# Exploring side-chain replacements in a minibinder against a GntR family regulator

The target was a GntR family transcriptional regulator from Carnobacteriaceae, possibly a single domain of it.

Target sequence: MPIVFNKRDPIYVQVIQDFKEKIAAGVLQPGQQVPSRRELASQYKINPNTVQRAYKEMEAEKLIFTDGNSPSRITEDQSILKAVRREWIDQAVTDFVESIRPIDIPLEEVMGMIQEKMTHSENQPLKEEHHD

Starting binder sequence: SLAGLIAEFKGLLVLVEYLEAMVKENLSGEKRKEFLAKVEFDRAFVEIDLESAQEASEKELSEEEEEEAEKALENLAKEDADALSELAEEIKAA

This is the structural model for those sequences.
Amino acid sequence: MPIVFNKRDPIYVQVIQDFKEKIAAGVLQPGQQVPSRRELASQYKINPNTVQRAYKEMEAEKLIFTDGNSPSRITEDQSILKAVRREWIDQAVTDFVESIRPIDIPLEEVMGMIQEKMTHSENQPLKEEHHD
Amino acid sequence: SLAGLIAEFKGLLVLVEYLEAMVKENLSGEKRKEFLAKVEFDRAFVEIDLESAQEASEKELSEEEEEEAEKALENLAKEDADALSELAEEIKAA
């Protein structure tokens, strides 16, 4: 499913951010093959040079690699994967903090609200099995 | 070799020119516009890959680095050739 590009940011930057988001969310797994340049250009309906630039920059960041015999793959380097996830978490926390800064709410109260919401999310129903 | 791959990509560009001529001579109207866009799509990748091969040939690469570059470029040459072959069949069927 192609993403919808905004007009404020360069398209190649948005492609890179989409990859990072999917990696952080686990949609793209370590070692997973990424689409070929042609597949991505066709799928996202973007210029071949834009795809090439996005892939070249992701290779430079070591977010993807090529083993010489196959299409590029998502890095298996755990330090890079951890940094990508940390970047997304850090940005989310930054956006949250800035949005509530004018309210001047006590930190301990905010931490409690965060803890409650994260615990609720982890309390999603689990499938239980009965043994005979 | 890298020199052989550069020659191969240059040959693929000649094929692109041939396909462009086939489209202009045999198709018209919206079909011509559609297939010229497909020709330009494939031309762009062949040109990108030729440039990559030329850049690799200008670097001082270790034997291992050169072998890896050659394998990657060989894969891209096959992809480009397969895409152009497919496009040729589509033009003939149009």

All structures and binding effects described here were inferred by computation, not measured.

## Design 1: Asp42→Glu and Asp80→Thr

The binder replacements Asp42→Glu and Asp80→Thr were predicted to leave binding about the same. On helix 2, the longer Glu42 preserved the salt bridge to target Arg38, while on helix 3, Thr80 exchanged a salt bridge to that arginine for a hydrogen bond. Binder Leu76 also settled against target Arg37, perhaps offsetting the lost charge. The starting sequence remained the reference, meaning the best design so far and the basis for the next.

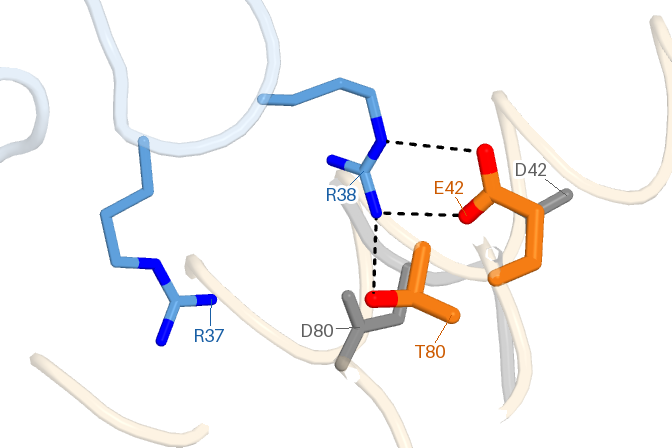
Asp80→Thr and Asp42→Glu near target Arg37 and Arg38, with old side chains gray, new ones orange and target residues blue. Only one of the repeated predictions is pictured each time, with dashes for its possible hydrogen bonds; a bond that most other predictions lack is treated as absent in the text.

## Design 2: Phe41→Tyr and Asp42→Ser

Together, Phe41→Tyr and Asp42→Ser were predicted to diminish binding, and neither was kept. Tyrosine lay against target Ala41 and Pro48 as phenylalanine had, but the short, neutral serine hardly reached target Arg38. Losing that helix 2 salt bridge seemed the likelier cause, even though binder Glu79 gained one with target Arg37.

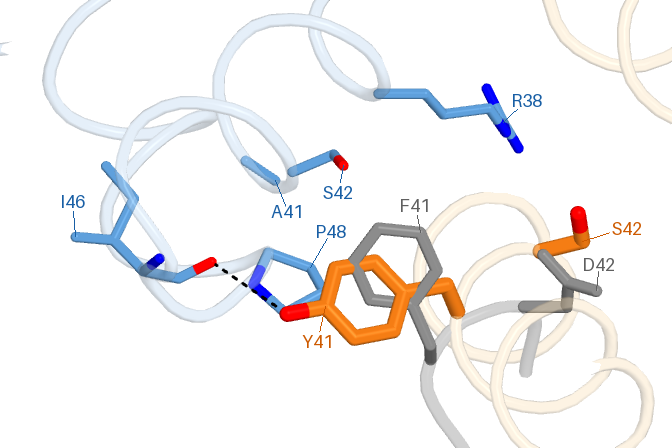
Phe41→Tyr and Asp42→Ser beside target Arg38, Ala41 and Pro48.

## Design 3: Phe41→Val, Phe45→Gln and Ile48→Thr

Combining Phe41→Val, Phe45→Gln and Ile48→Thr was predicted to diminish binding greatly, so the reference stood. All three original helix 2 residues had rested on target Pro48, with Phe45 also covering target Arg37 and Arg38. The variant could not be placed reliably, leaving its contacts unknown. Smaller or more polar side chains plausibly dismantled a hydrophobic patch around the proline ring.

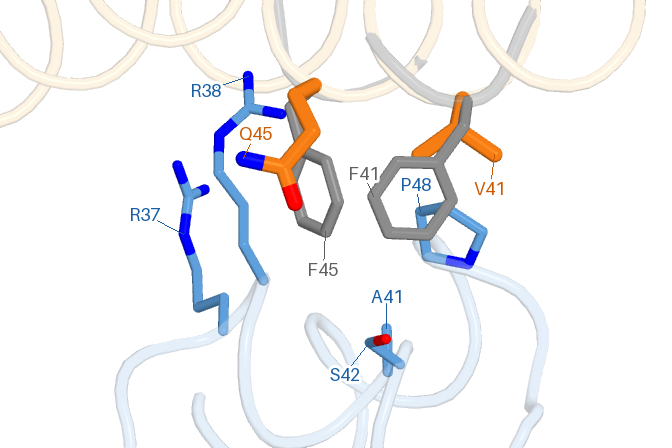
Phe45→Gln and Phe41→Val overlaid on the reference pose, with target Arg37, Arg38, Ala41 and Pro48.

## Design 4: Ala72→Leu

Ala72→Leu, on helix 3, was predicted to boost binding. Alanine had only grazed target Gly68, whereas leucine packed against it. Glycine leaves its backbone accessible, and the larger side chain probably covered more of this target loop. This design became the reference.

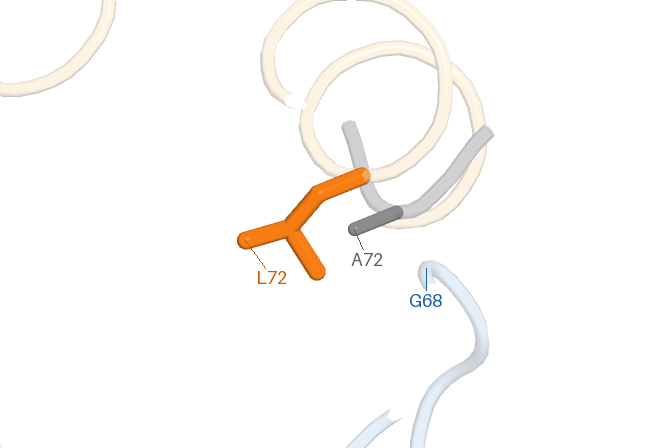
Ala72→Leu next to target Gly68.

## Design 5: Gly11→Glu and Ser52→Met

The pair Gly11→Glu and Ser52→Met was predicted to boost binding, and both were carried forward. Position 11, on helix 1, had no lasting target contact before or after, and Met52, on helix 2, made only glancing new contact with target Arg37 and Gln52. Binder Leu76 gained packing against target Arg37 as binder Ala83 left target Arg38. These contacts did not clearly explain the gain, although replacing a flexible glycine may have steadied helix 1.

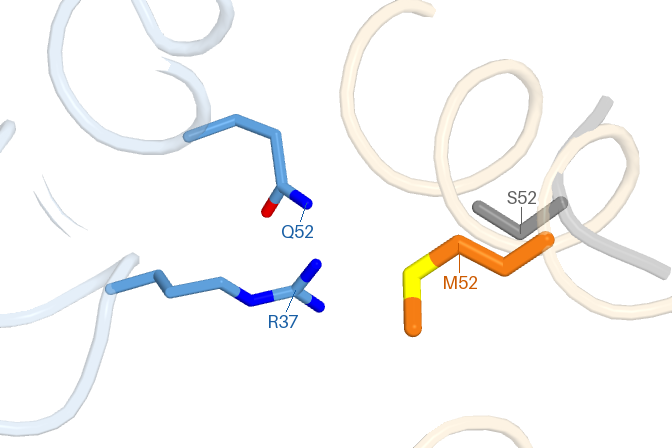
Ser52→Met near target Arg37 and Gln52.

## Design 6: Glu68→Gln, Leu72→Ala and Leu76→Tyr

On helix 3, Glu68→Gln, Leu72→Ala and Leu76→Tyr were jointly predicted to boost binding, giving a new reference. The binder shifted on the target. Tyr76 retained leucine's packing against target Arg37 and added a hydrogen bond to target Glu59. Position 68, previously skimming target Asp67 and Gly68, now hydrogen-bonded to the backbone of that same Glu59. Binder Glu64 formed a salt bridge with target Lys62, and binder Met52 settled against target Gln52.

Restoring Ala72 surrendered packing and a backbone hydrogen bond with target Gly68, suggesting that leucine's value depended on the pose or was outweighed here. No single replacement could be credited.

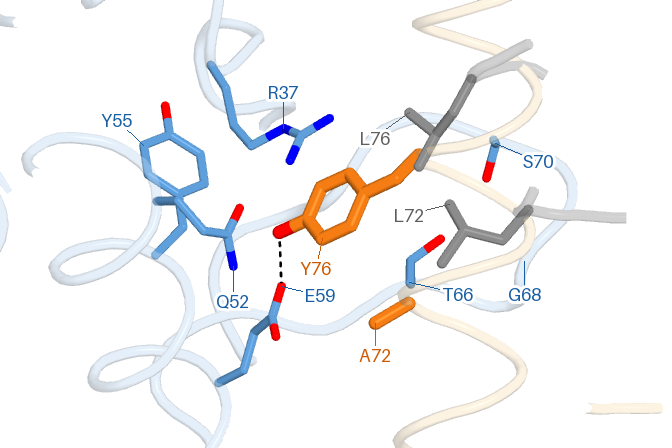
Leu76→Tyr and Leu72→Ala among target Arg37, Glu59, Thr66 and Gly68.

## Design 7: Glu74→Asp, Tyr76→Trp and Glu79→Arg

Glu74→Asp, Tyr76→Trp and Glu79→Arg were predicted to diminish binding sharply and were discarded. The shorter Asp74 lost touch with target Gly68. Trp76 still lay against target Arg37 but made no hydrogen bond to target Glu59. Arg79 reversed a charge that had paired with target Arg37, and binder Asp80 lost its bridge to that arginine too. Charge repulsion may have compounded these losses.

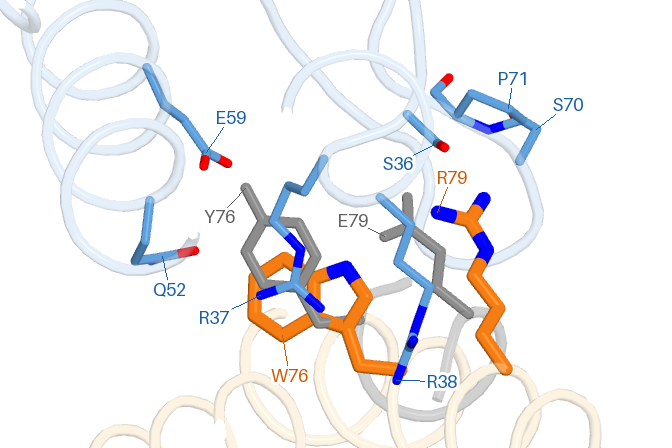
Tyr76→Trp and Glu79→Arg with target Arg37, Arg38 and Glu59.

## Design 8: Asp49→Trp

On its own, Asp49→Trp was predicted to diminish binding, so aspartate stayed. This helix 2 position traded a salt bridge with target Arg37 for packing against it, while binder Met52 lost its packing with target Gln52. Aromatic rings can associate favorably with arginine, but here a compact negative charge appeared to suit it better.

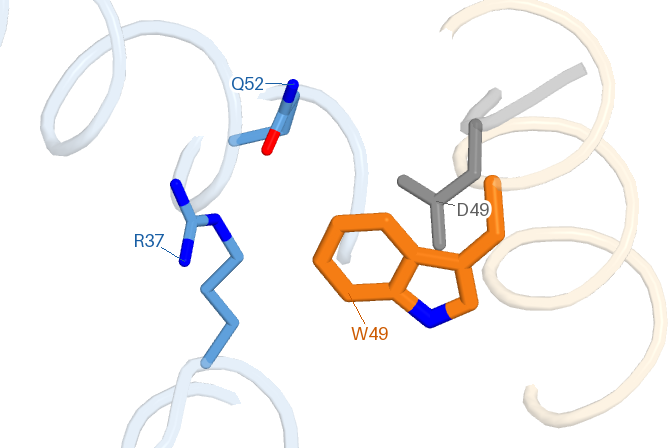
Asp49→Trp beside target Arg37 and Gln52.

## Design 9: Lys71→Ser

The helix 3 replacement Lys71→Ser was predicted to diminish binding and was not adopted. Lysine had leaned on target Asp67, whereas serine hydrogen-bonded to the backbone of target Thr66 and Gly68. Meanwhile, binder Glu64 and Glu74 lost their respective contacts with target Lys62 and Gly68. The new hydrogen bonding apparently did not repay what was given up.

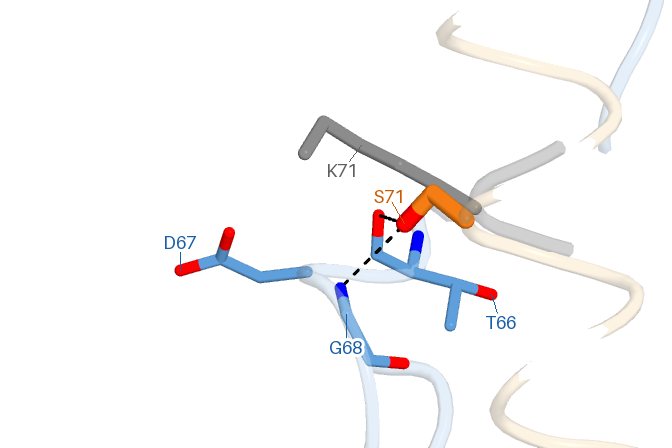
Lys71→Ser alongside target Thr66, Asp67 and Gly68.

## Design 10: Asn75→Lys, Glu79→Met and Asp80→Asn

Introducing Asn75→Lys, Glu79→Met and Asp80→Asn was predicted to diminish binding substantially, and the reference held. Lys75 only brushed target Thr66, where asparagine had packed. Met79 could not form a salt bridge to target Arg37, and Asn80 offered only a hydrogen bond to target Arg38 where aspartate had bridged both arginines. Making helix 3 more positive probably matched this basic patch poorly.

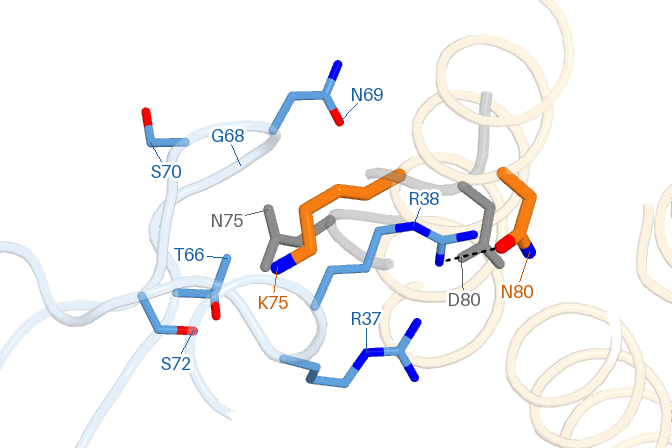
Asn75→Lys and Asp80→Asn with target Arg37, Arg38, Thr66 and Asn69.

## Design 11: Lys71→Leu and Asp80→Pro

Lys71→Leu with Asp80→Pro was predicted to diminish binding severely, and both were dropped. Position 71 moved its packing from target Asp67 to Gly68, while Pro80 lost the salt bridges to target Arg37 and Arg38. Proline also lacks the backbone hydrogen that helices use for bonding, so it may have disturbed helix 3.

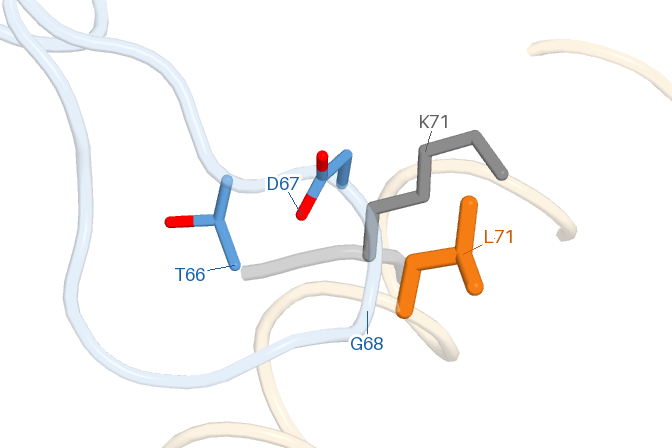
Lys71→Leu near target Thr66, Asp67 and Gly68.

## Design 12: Glu79→Tyr

Made alone, Glu79→Tyr was predicted to diminish binding, so glutamate was retained. Its salt bridge with target Arg37 gave way to marginal contact between tyrosine and target Arg38. New contacts from binder Lys71 and Asn75 to target Gly68 apparently did not compensate. As at binder position 49, an acid seemed preferable to an aromatic ring.

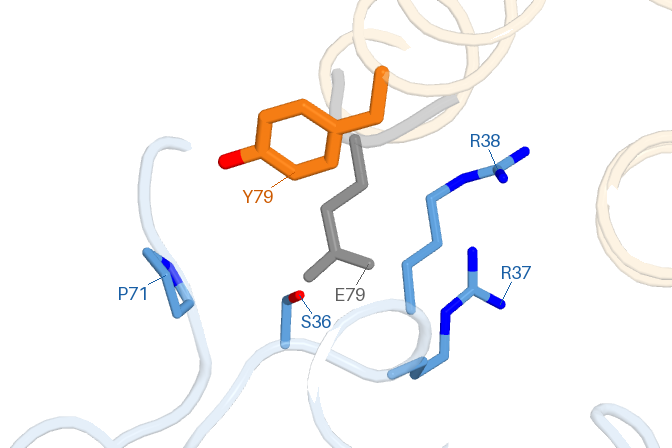
Glu79→Tyr beside target Ser36, Arg37, Arg38 and Pro71.

## Design 13: Asp49→Gln, Lys71→Asn and Ala72→His

As a set, Asp49→Gln, Lys71→Asn and Ala72→His were predicted to diminish binding greatly, and none was kept. Gln49 reduced the salt bridge with target Arg37 to a hydrogen bond, and Asn71 no longer rested on target Asp67. His72 gained packing and a hydrogen bond to the backbone of target Thr66. The result echoed the single replacements at binder positions 49 and 71, but left histidine's own effect unresolved.

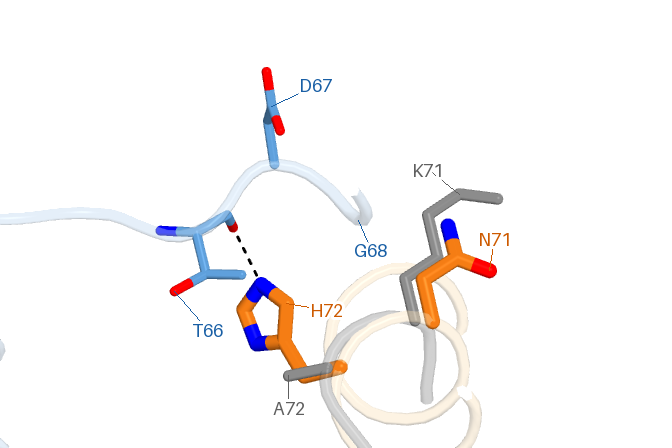
Lys71→Asn and Ala72→His near target Thr66, Asp67 and Gly68, with the old binder overlaid on the new pose.

## Design 14: Phe41→Tyr, Tyr76→Phe and Glu79→Tyr

The combination of Phe41→Tyr, Tyr76→Phe and Glu79→Tyr was predicted to diminish binding markedly and was set aside. In a shifted pose, Tyr41 kept contact with target Ala41 and Pro48 but not Arg38. Phe76 still met target Arg37 but lacked the hydroxyl for bonding to target Glu59, and position 79 again lost its salt bridge. The drop exceeded that for Glu79→Tyr alone, suggesting a cost from one or both accompanying replacements.

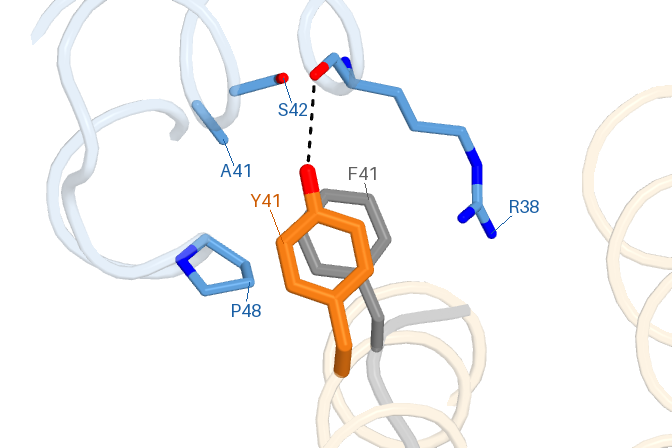
Phe41→Tyr with target Arg38, Ala41, Ser42 and Pro48.

## Design 15: Ala72→Pro, Glu74→Tyr and Ala83→Leu

Ala72→Pro, Glu74→Tyr and Ala83→Leu were predicted to diminish binding steeply, leaving the reference unchanged. Pro72, like alanine, scarcely met the target, and Leu83 kept alanine's contact with target Arg38. Tyr74 gave up packing against target Gly68, and binder Tyr76 lost its hydrogen bond to target Glu59. Proline may have distorted helix 3, and a new salt bridge from binder Glu86 to target Arg38 did not rescue the design.

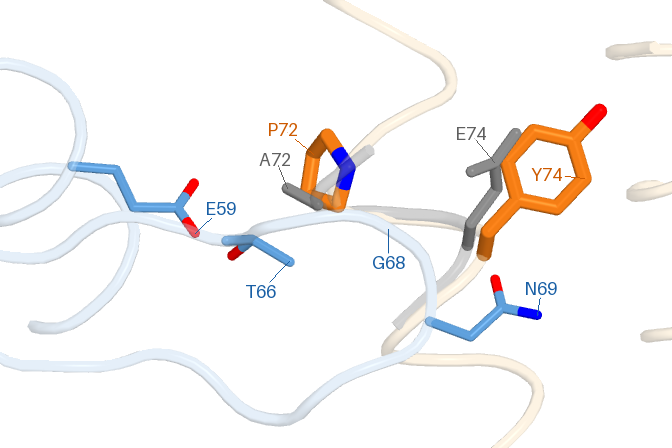
Glu74→Tyr and Ala72→Pro near target Glu59, Thr66, Gly68 and Asn69.

## Design 16: Asp42→Ala and Ala44→Leu

On helix 2, Asp42→Ala and Ala44→Leu were predicted to diminish binding greatly, and neither was retained. Ala42 lost the salt bridge with target Arg38, while Leu44 touched target Pro48 as alanine had. The missing acid was a plausible cause, as in design 2, although leucine's bulk could also have contributed.

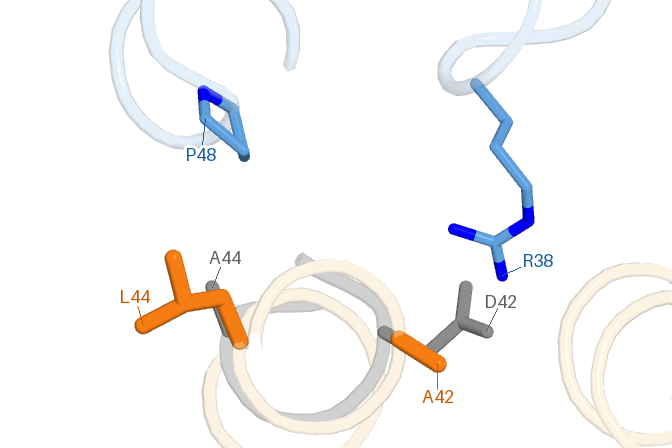
Ala44→Leu and Asp42→Ala beside target Arg38 and Pro48.

## The resulting binder

Design 6 was the best overall and was predicted to bind far better than the start. It carried Gly11→Glu, Ser52→Met, Glu68→Gln and Leu76→Tyr, and its interface was modelled with confidence.

Final binder sequence: SLAGLIAEFKELLVLVEYLEAMVKENLSGEKRKEFLAKVEFDRAFVEIDLEMAQEASEKELSEEEEEQAEKALENYAKEDADALSELAEEIKAA

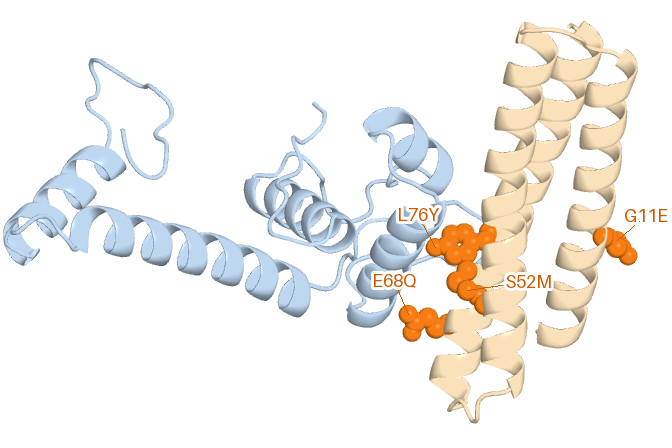
The final complex, with the target pale blue, the binder pale orange and side chains that differ from the start as orange spheres.

## What the predictions favored

The predictions favored acidic side chains around target Arg37 and Arg38. Binder Asp49 and Glu79 paired with the first, Asp42 with the second, and Asp80 with both. Glutamate at 42 together with threonine at 80 was tolerated, but every other design that removed one of these charges fared worse.

On helix 2, they favored a hydrophobic patch of binder Phe41, Ala44, Phe45 and Ile48 around target Pro48, with binder Met52 against target Gln52. On helix 3, the preferred arrangement had binder Tyr76 linking target Arg37 and Glu59, binder Gln68 bonding to that glutamate's backbone, and the long binder Lys71 against target Asp67. The bridge from binder Glu64 to target Lys62 vanished in many poorer designs, though its own contribution was never isolated.

The predictions argued against swapping the arginine-facing acids for aromatic residues and against serine at binder position 71. Judging only from combined replacements, they also disfavored positive charge near the target's arginines, a smaller or more polar hydrophobic patch, and proline within helix 3.